User: The target is a HipA N-terminal subdomain 1 domain-containing protein from Vibrio: MSKLQQLDVFIGTNTKLGRLILPIGTETEFSFIYEDEWKHTGFPISPHIPFDDQASPRSIENYLRKLLPEGEAFEEMIQNTTISKNNTFGLIRKLGAETSGELSCKGKR

The starting nanobody, numbered sequentially along its chain: QVQLQESGGGLVQPGGSLRLSCAASGSTSGIPIMGWYRQDPGKGRELVALIPEDGNTKYAGSVKGRFTISRDNAKNTVYLEMSSLKPEDTAVYYCNAQRIGLRRGAGEFWGQGTQVTVSS

The predicted pose of the binder on its target:
């Protein structure tokens, strides 16, 4: 039985809209599951991540990489960590732990 | 941190048109859901229009068919084209942006508002 890494995703001040999931032992097998309540009251976060909860791992990763800093800001982030630039989940988790206002992260095991 | 700057409000006659603009600056990476709300004196803010990145816009029933929301992602700017304006559209119009995050990175941001007055 594989373990999962999970990050709860929020919008606004305190509305949980869904969960980002990555099985332990993989770096690219992303899943994104919307909260049922958000499906009734909200919108998909991307046209490539629809409410059917069946977005491909590639579509999810592409979305996540758009949330990372670009250019010099990205290079500064990478210089201050041992996380590989290709480890999208690790970079998002690190960015979410900061108070920058991009993403914040509470990992689950 | 997102700053929102509205413009385009003013006084118009019934039946007239206005175009509101809202420019976002600061930490605008990610894909906020943006929109317009309005507020009459003594009441809460009510939704006017929303535009998520996927373009599936939503409108309040009272403005559907008269108002059009759009966004220019390259400029991080959202627009509200208002036509066939009525006195009941008189309000302060607020731009809103909602950012996704894992909790502390999520946020909701408001502009300072722009007055729209529809009067003879």
């Amino acid at each position: 039985m594989s373990k999962l890494q999970q990050l709860d995703v929020f919008i606004g001040t305190n509305t949980k809209l869904g969960r980002l999931i990555l099985p332990i032992g993989t770096e690219t097998e992303f899943s994104f599951i919307y909260e049922d309540e958000w499906k009734h009251t909200g919108f998909p976060i991307s046209p490539h991540i629809p409410f059917d909860d069946q977005a491909s791992p590639r579509s999810i990763e592409n979305y996540l990489r758009k949330l990372l800093p670009e250019g010099e800001a990205f290079e500064e982030m990478i210089q201050n960590t041992t996380i590989s630039k290709n480890n999208t989940f690790g970079l998002i988790r690190k960015l979410g732990a900061e108070t920058s206002g991009e993403l914040s992260c509470k990992g689950k095991r | 941190q997102v700053q929102l700057q509205e413009s385009g409000g003013g006084l118009v006659q019934p039946g007239g048109s206005l175009r509101l603009s809202c420019a976002a600056s600061g930490s605008t990476s990610g894909i906020p859901i943006m929109g317009w709300y309005r507020q009459d004196p003594g009441k809460g803010r009510e939704l006017v229009a929303l535009i998520p990145e996927d373009g599936n816009t939503k409108y309040a029933g009272s403005v559907k068919g008269r108002f059009t929301i759009s966004r220019d992602n390259a400029k991080n700017t959202v627009y509200l084209e208002m036509s066939s304006l009525k006195p009941e559209d008189t309000a302060v119009y607020y731009c809103n942006a909602q950012r996704i995050g894992l909790r502390r990175g999520a946020g909701e941001f408001w502009g300072q508002g722009t007055q729209v007055t529809v009067s003879s």

Model: All structures and outcomes here are computed predictions, with no binding measurements behind them.

User: With tyrosine in place of the binder's Asp54 and asparagine in place of Gly107, is the complex more or less stable?

Model: More stable, by prediction. In CDR2, Tyr54 extends aspartate's contact with target Pro47 to Ser46. In CDR3, Asn107 still hydrogen-bonds to target Gly12's backbone and now rests against it too. Either substitution could be responsible, and both enter the running best.

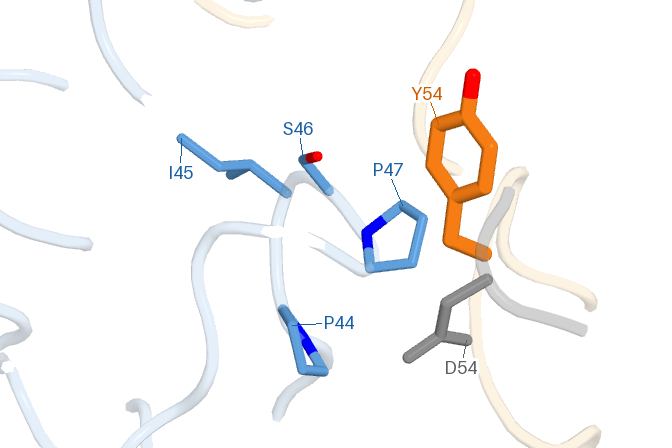
Tyrosine in place of Asp54, with the old side chain gray, the new one orange, and target residues including Ser46 and Pro47 blue. The close-ups each come from a single predicted structure, whose polar contacts are dashed; the description keeps to bonds found in a majority of the models.

User: Does alanine in place of Leu50 strengthen or weaken the complex?

Model: Neither, in the model. Alanine loses leucine's contact with target Phe43, but binder Pro32 now meets that ring, perhaps compensating. Leu50 stays.

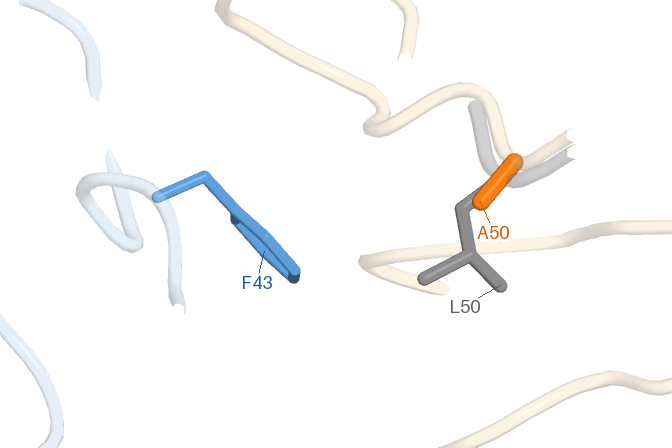
Alanine in place of Leu50, beside target Phe43.

User: Is the binder improved by arginine in place of Lys58 and lysine in place of Arg104?

Model: It appears not; predicted binding holds steady. Arg58 keeps lysine's contacts with target Thr41 and Phe43, adding a hydrogen bond to Gly42's backbone. Lys104 stays against target Phe10 and Asn14 but loses the hydrogen bond to Asn14. Neither is kept.

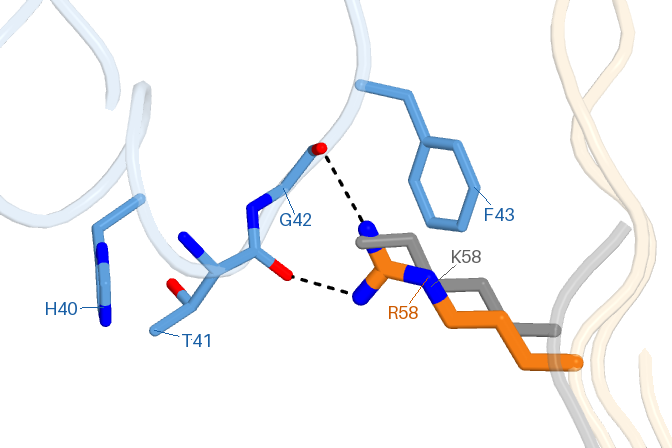
Arginine in place of Lys58, near target Thr41, Gly42 and Phe43.

User: What would you expect from valine in place of Ile100?

Model: Probably no change in predicted binding. Isoleucine sits against target Ile45, while the shorter valine only grazes it and its neighbors, suggesting that this contact contributes little. Ile100 stays.

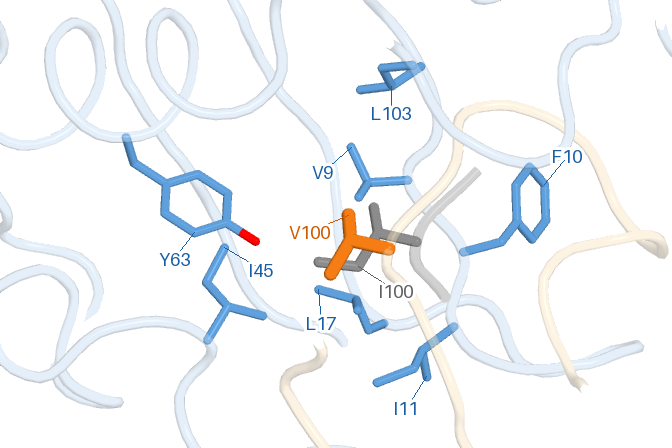
Valine in place of Ile100, among target Val9, Ile45 and Tyr63.

User: Do leucine in place of Pro52 and glycine in place of Arg99 raise, lower or preserve binding?

Model: They lower predicted binding. Both positions keep their contacts, 52 with target Phe43 and 99 with Gly12's backbone, but binder Leu50 and Lys58 lose Phe43, and Ile33 loses Trp38. Leucine's bulk or glycine's flexibility may be responsible. Both are dropped.

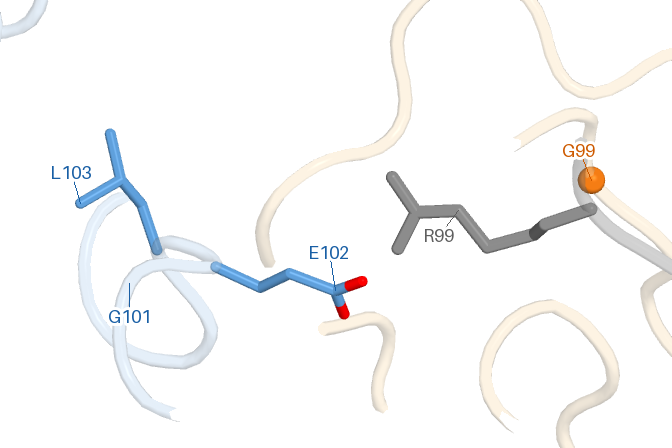
Glycine in place of Arg99, near target Gly101, Glu102 and Leu103.

User: With isoleucine in place of both Arg99 and Leu102, is the complex more or less stable?

Model: About equally stable, as modelled. Ile99 keeps the backbone bond and adds contact with target Glu102. Ile102 retains leucine's partners, target Leu7, Ile92 and Gly96, and adds Arg93, so this largely nonpolar patch seems to accept either shape. Neither is kept.

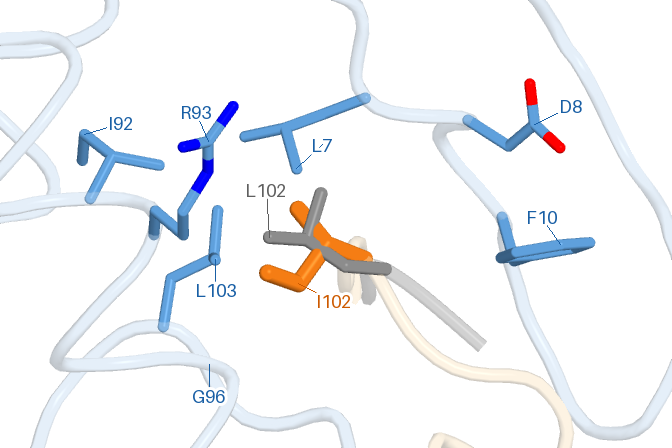
Isoleucine in place of Leu102, near target Leu7, Ile92 and Gly96.

User: Do arginine in place of Leu102 and threonine in place of Arg104 strengthen or weaken the complex?

Model: They weaken it greatly, by prediction. Arg102 hydrogen-bonds to target Asp8's backbone but gives up Ile92 and Gly96, and Thr104 loses the hydrogen bond to target Asn14. A charge at a nonpolar patch is a plausible cause, though threonine may contribute. Both are dropped.

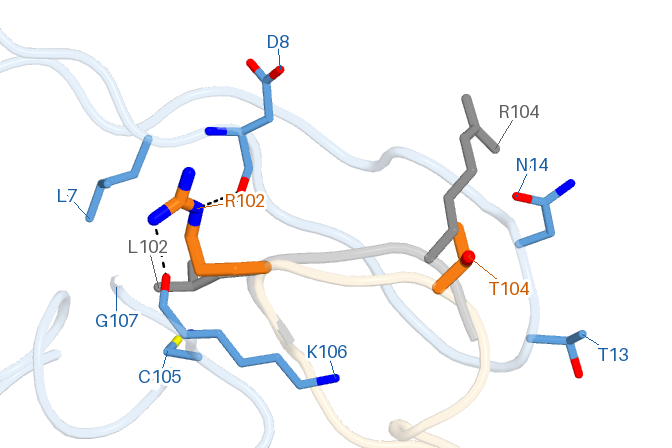
Arginine in place of Leu102 and threonine in place of Arg104, near target Leu7, Asp8 and Asn14.

User: Is the binder improved by lysine in place of Arg103?

Model: It appears not; the prediction hardly moves. Arginine only brushes target Phe10 and Ser100, while lysine settles against Ser100 and Gly101, with no evident benefit. Arg103 stays.

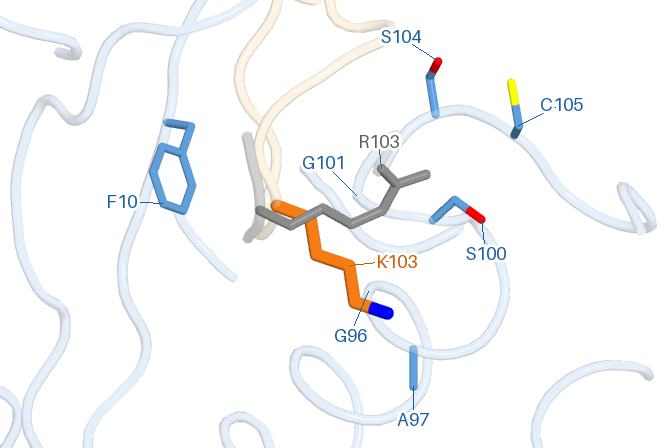
Lysine in place of Arg103, near target Phe10, Ser100 and Gly101.

User: What would you expect from serine in place of Pro52 and phenylalanine in place of Leu102?

Model: Probably stronger binding, the model says. Phe102 keeps leucine's partners and also reaches target Val9 and Leu67, plausibly filling the hydrophobic patch better. Ser52 still touches target Phe43, which binder Asn56 now meets too. The credit cannot be divided, and both join the running best.

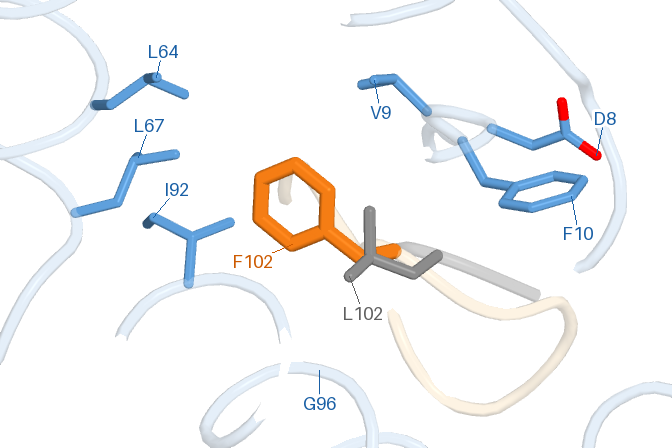
Phenylalanine in place of Leu102, among target Val9, Leu67, Ile92 and Gly96.

User: Does valine in place of Ile33 raise, lower or preserve binding?

Model: It preserves predicted binding. This CDR1 position still meets target Ile11 and Phe43, and the lost contact with Trp38 seems dispensable. Ile33 stays.

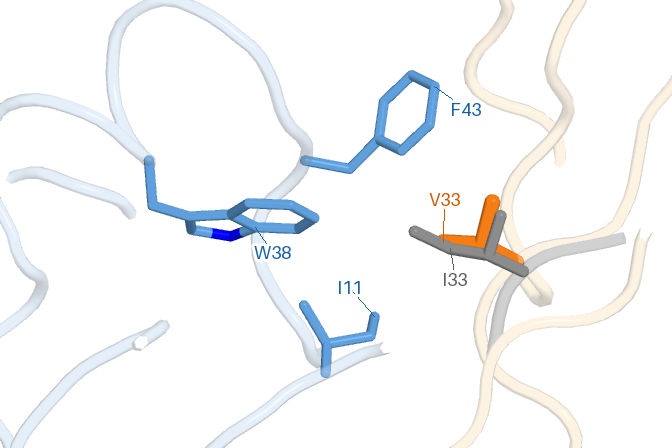
Valine in place of Ile33, near target Ile11, Trp38 and Phe43.

User: With proline in place of Gly101, is the complex more or less stable?

Model: Much less stable, by prediction. The backbone hydrogen bond to target Phe10 survives and proline touches Val9, but the binder shifts, losing contacts with target Trp38 and Thr41. The rigid ring probably fits poorly where CDR3 meets the target's strand. Gly101 stays.

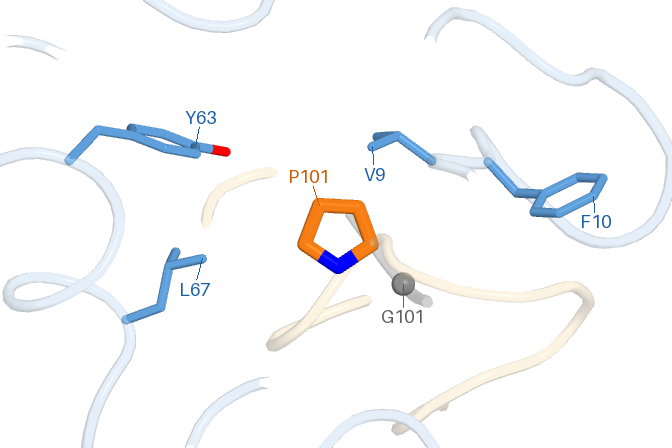
Proline in place of Gly101, near target Val9 and Phe10.

User: Do tyrosine in place of Glu53 and asparagine in place of Phe102 strengthen or weaken the complex?

Model: They weaken the modelled complex sharply. Glutamate's salt bridge to target Lys66 disappears, and tyrosine finds no lasting partner. The small, polar Asn102 hydrogen-bonds to target Arg93's backbone but loses Val9, Leu67 and Ile92. Lost hydrophobic packing is a likely cause, though not an isolated one. Both are dropped.

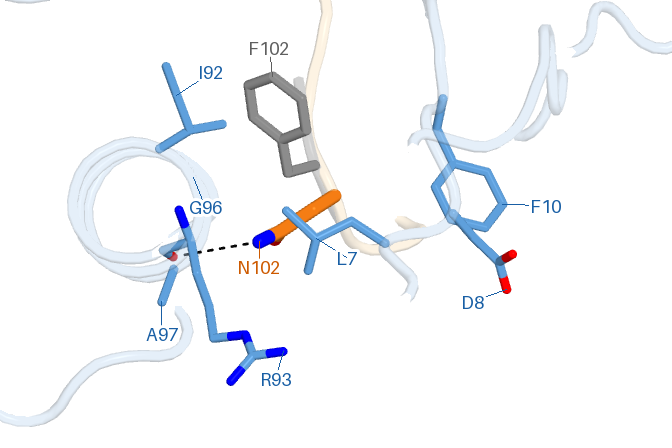
Asparagine in place of Phe102, near target Leu7, Ile92 and Arg93.

User: Is the binder improved by tyrosine in place of Leu50?

Model: It appears not; predicted binding is much the same. Tyrosine lies against target Phe43 as leucine does. Binder Glu53 and Tyr54 lose their bonds to target Lys66, which suggests those matter little. Leu50 stays.

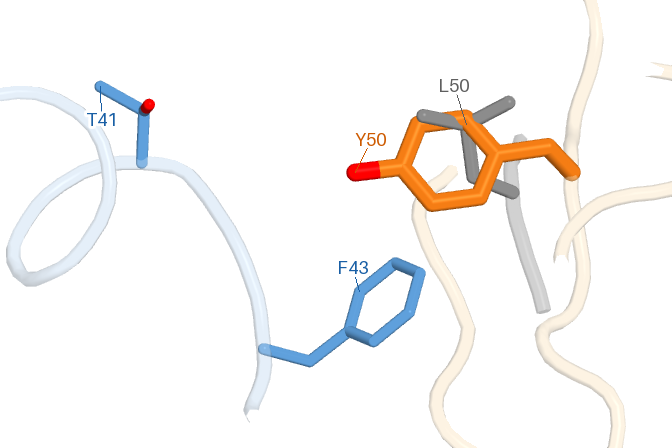
Tyrosine in place of Leu50, near target Thr41 and Phe43.

User: What would you expect from tyrosine in place of Arg99?

Model: Probably stronger binding, going by the prediction. Tyrosine keeps the backbone bond to target Gly12 and adds packing against target Glu102. Isoleucine makes that contact too, in a paired trial with no gain, so contacts alone do not explain this; the broad ring may fit better. Tyr99 joins the running best.

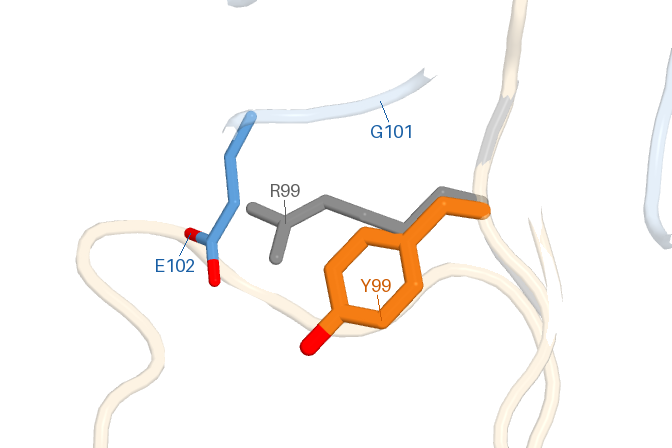
Tyrosine in place of Arg99, beside target Gly101 and Glu102.

User: Do serine in place of Arg103 and valine in place of Gly105 raise, lower or preserve binding?

Model: They preserve it, as computed. Both arginine and serine merely skim the target. Val105 loses glycine's backbone bond to target Thr13, but binder Ala106 now touches that residue, possibly offsetting the loss. Neither is kept.

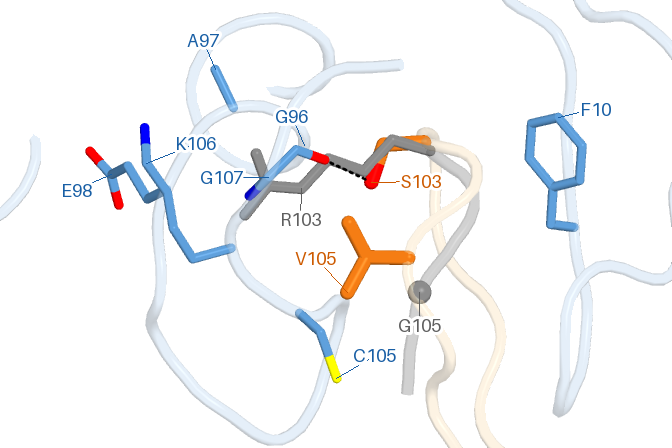
Serine in place of Arg103 and valine in place of Gly105, near target Phe10, Gly96 and Cys105.

User: With lysine in place of Ser27 and leucine in place of Tyr54, is the complex more or less stable?

Model: Less stable, by prediction. In CDR1, serine only grazes target Glu102, and lysine makes no lasting contact. Leu54 keeps target Pro47 but loses Ser46, as with the original aspartate. Losing the ring may be the cause, though lysine could contribute. Both are dropped.

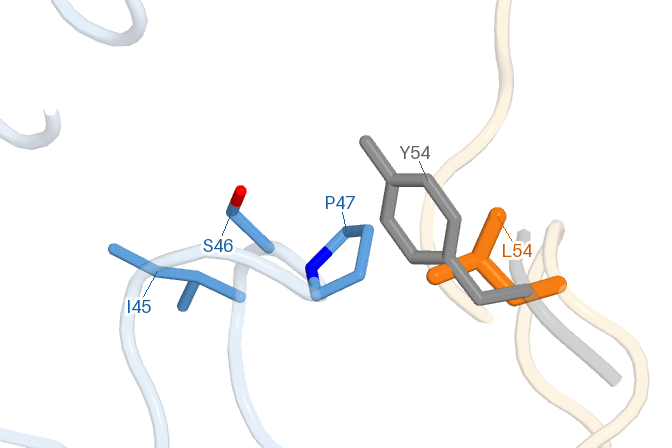
Leucine in place of Tyr54, beside target Ile45, Ser46 and Pro47.

User: Which design is best overall, and what does this target want?

Model: The best carries Ser52, Tyr54, Tyr99, Phe102 and Asn107, and is predicted to bind far better than the start: QVQLQESGGGLVQPGGSLRLSCAASGSTSGIPIMGWYRQDPGKGRELVALISEYGNTKYAGSVKGRFTISRDNAKNTVYLEMSSLKPEDTAVYYCNAQYIGFRRGANEFWGQGTQVTVSS

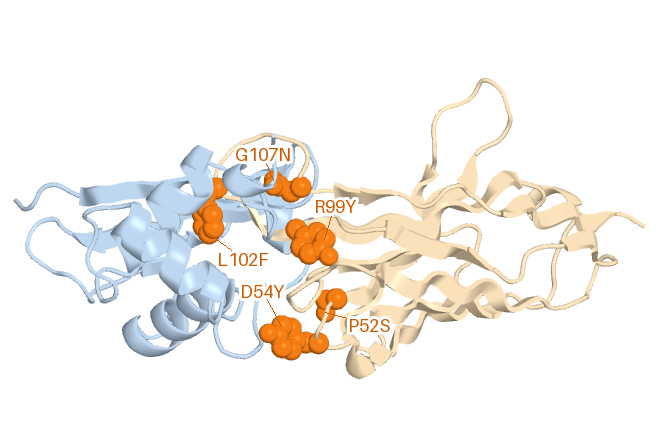
The final complex, with the target pale blue, the binder pale orange and the side chains that differ from the start as orange spheres.

The predictions favor a CDR3 that hydrogen-bonds along the target's backbone from Phe10 to Asn14, with glycine at binder position 101. They favor a large hydrophobic side chain at 102, facing target Leu7, Val9, Leu67 and Ile92, and tyrosines at 99, against target Glu102, and at 54, against Ser46 and Pro47. Of the retained substitutions, only Tyr99 shows its benefit alone; Ser52 and Asn107 arrive with Phe102 and Tyr54, respectively.

Binder positions 33, 50, 52, 56 and 58 surround target Phe43. Among them, 33, 50 and 58 tolerate the substitutions tried, as do 100 and 103 in CDR3. The predictions argue against proline at 101 and, from paired substitutions, against charged or polar side chains at 102, even when these add a hydrogen bond.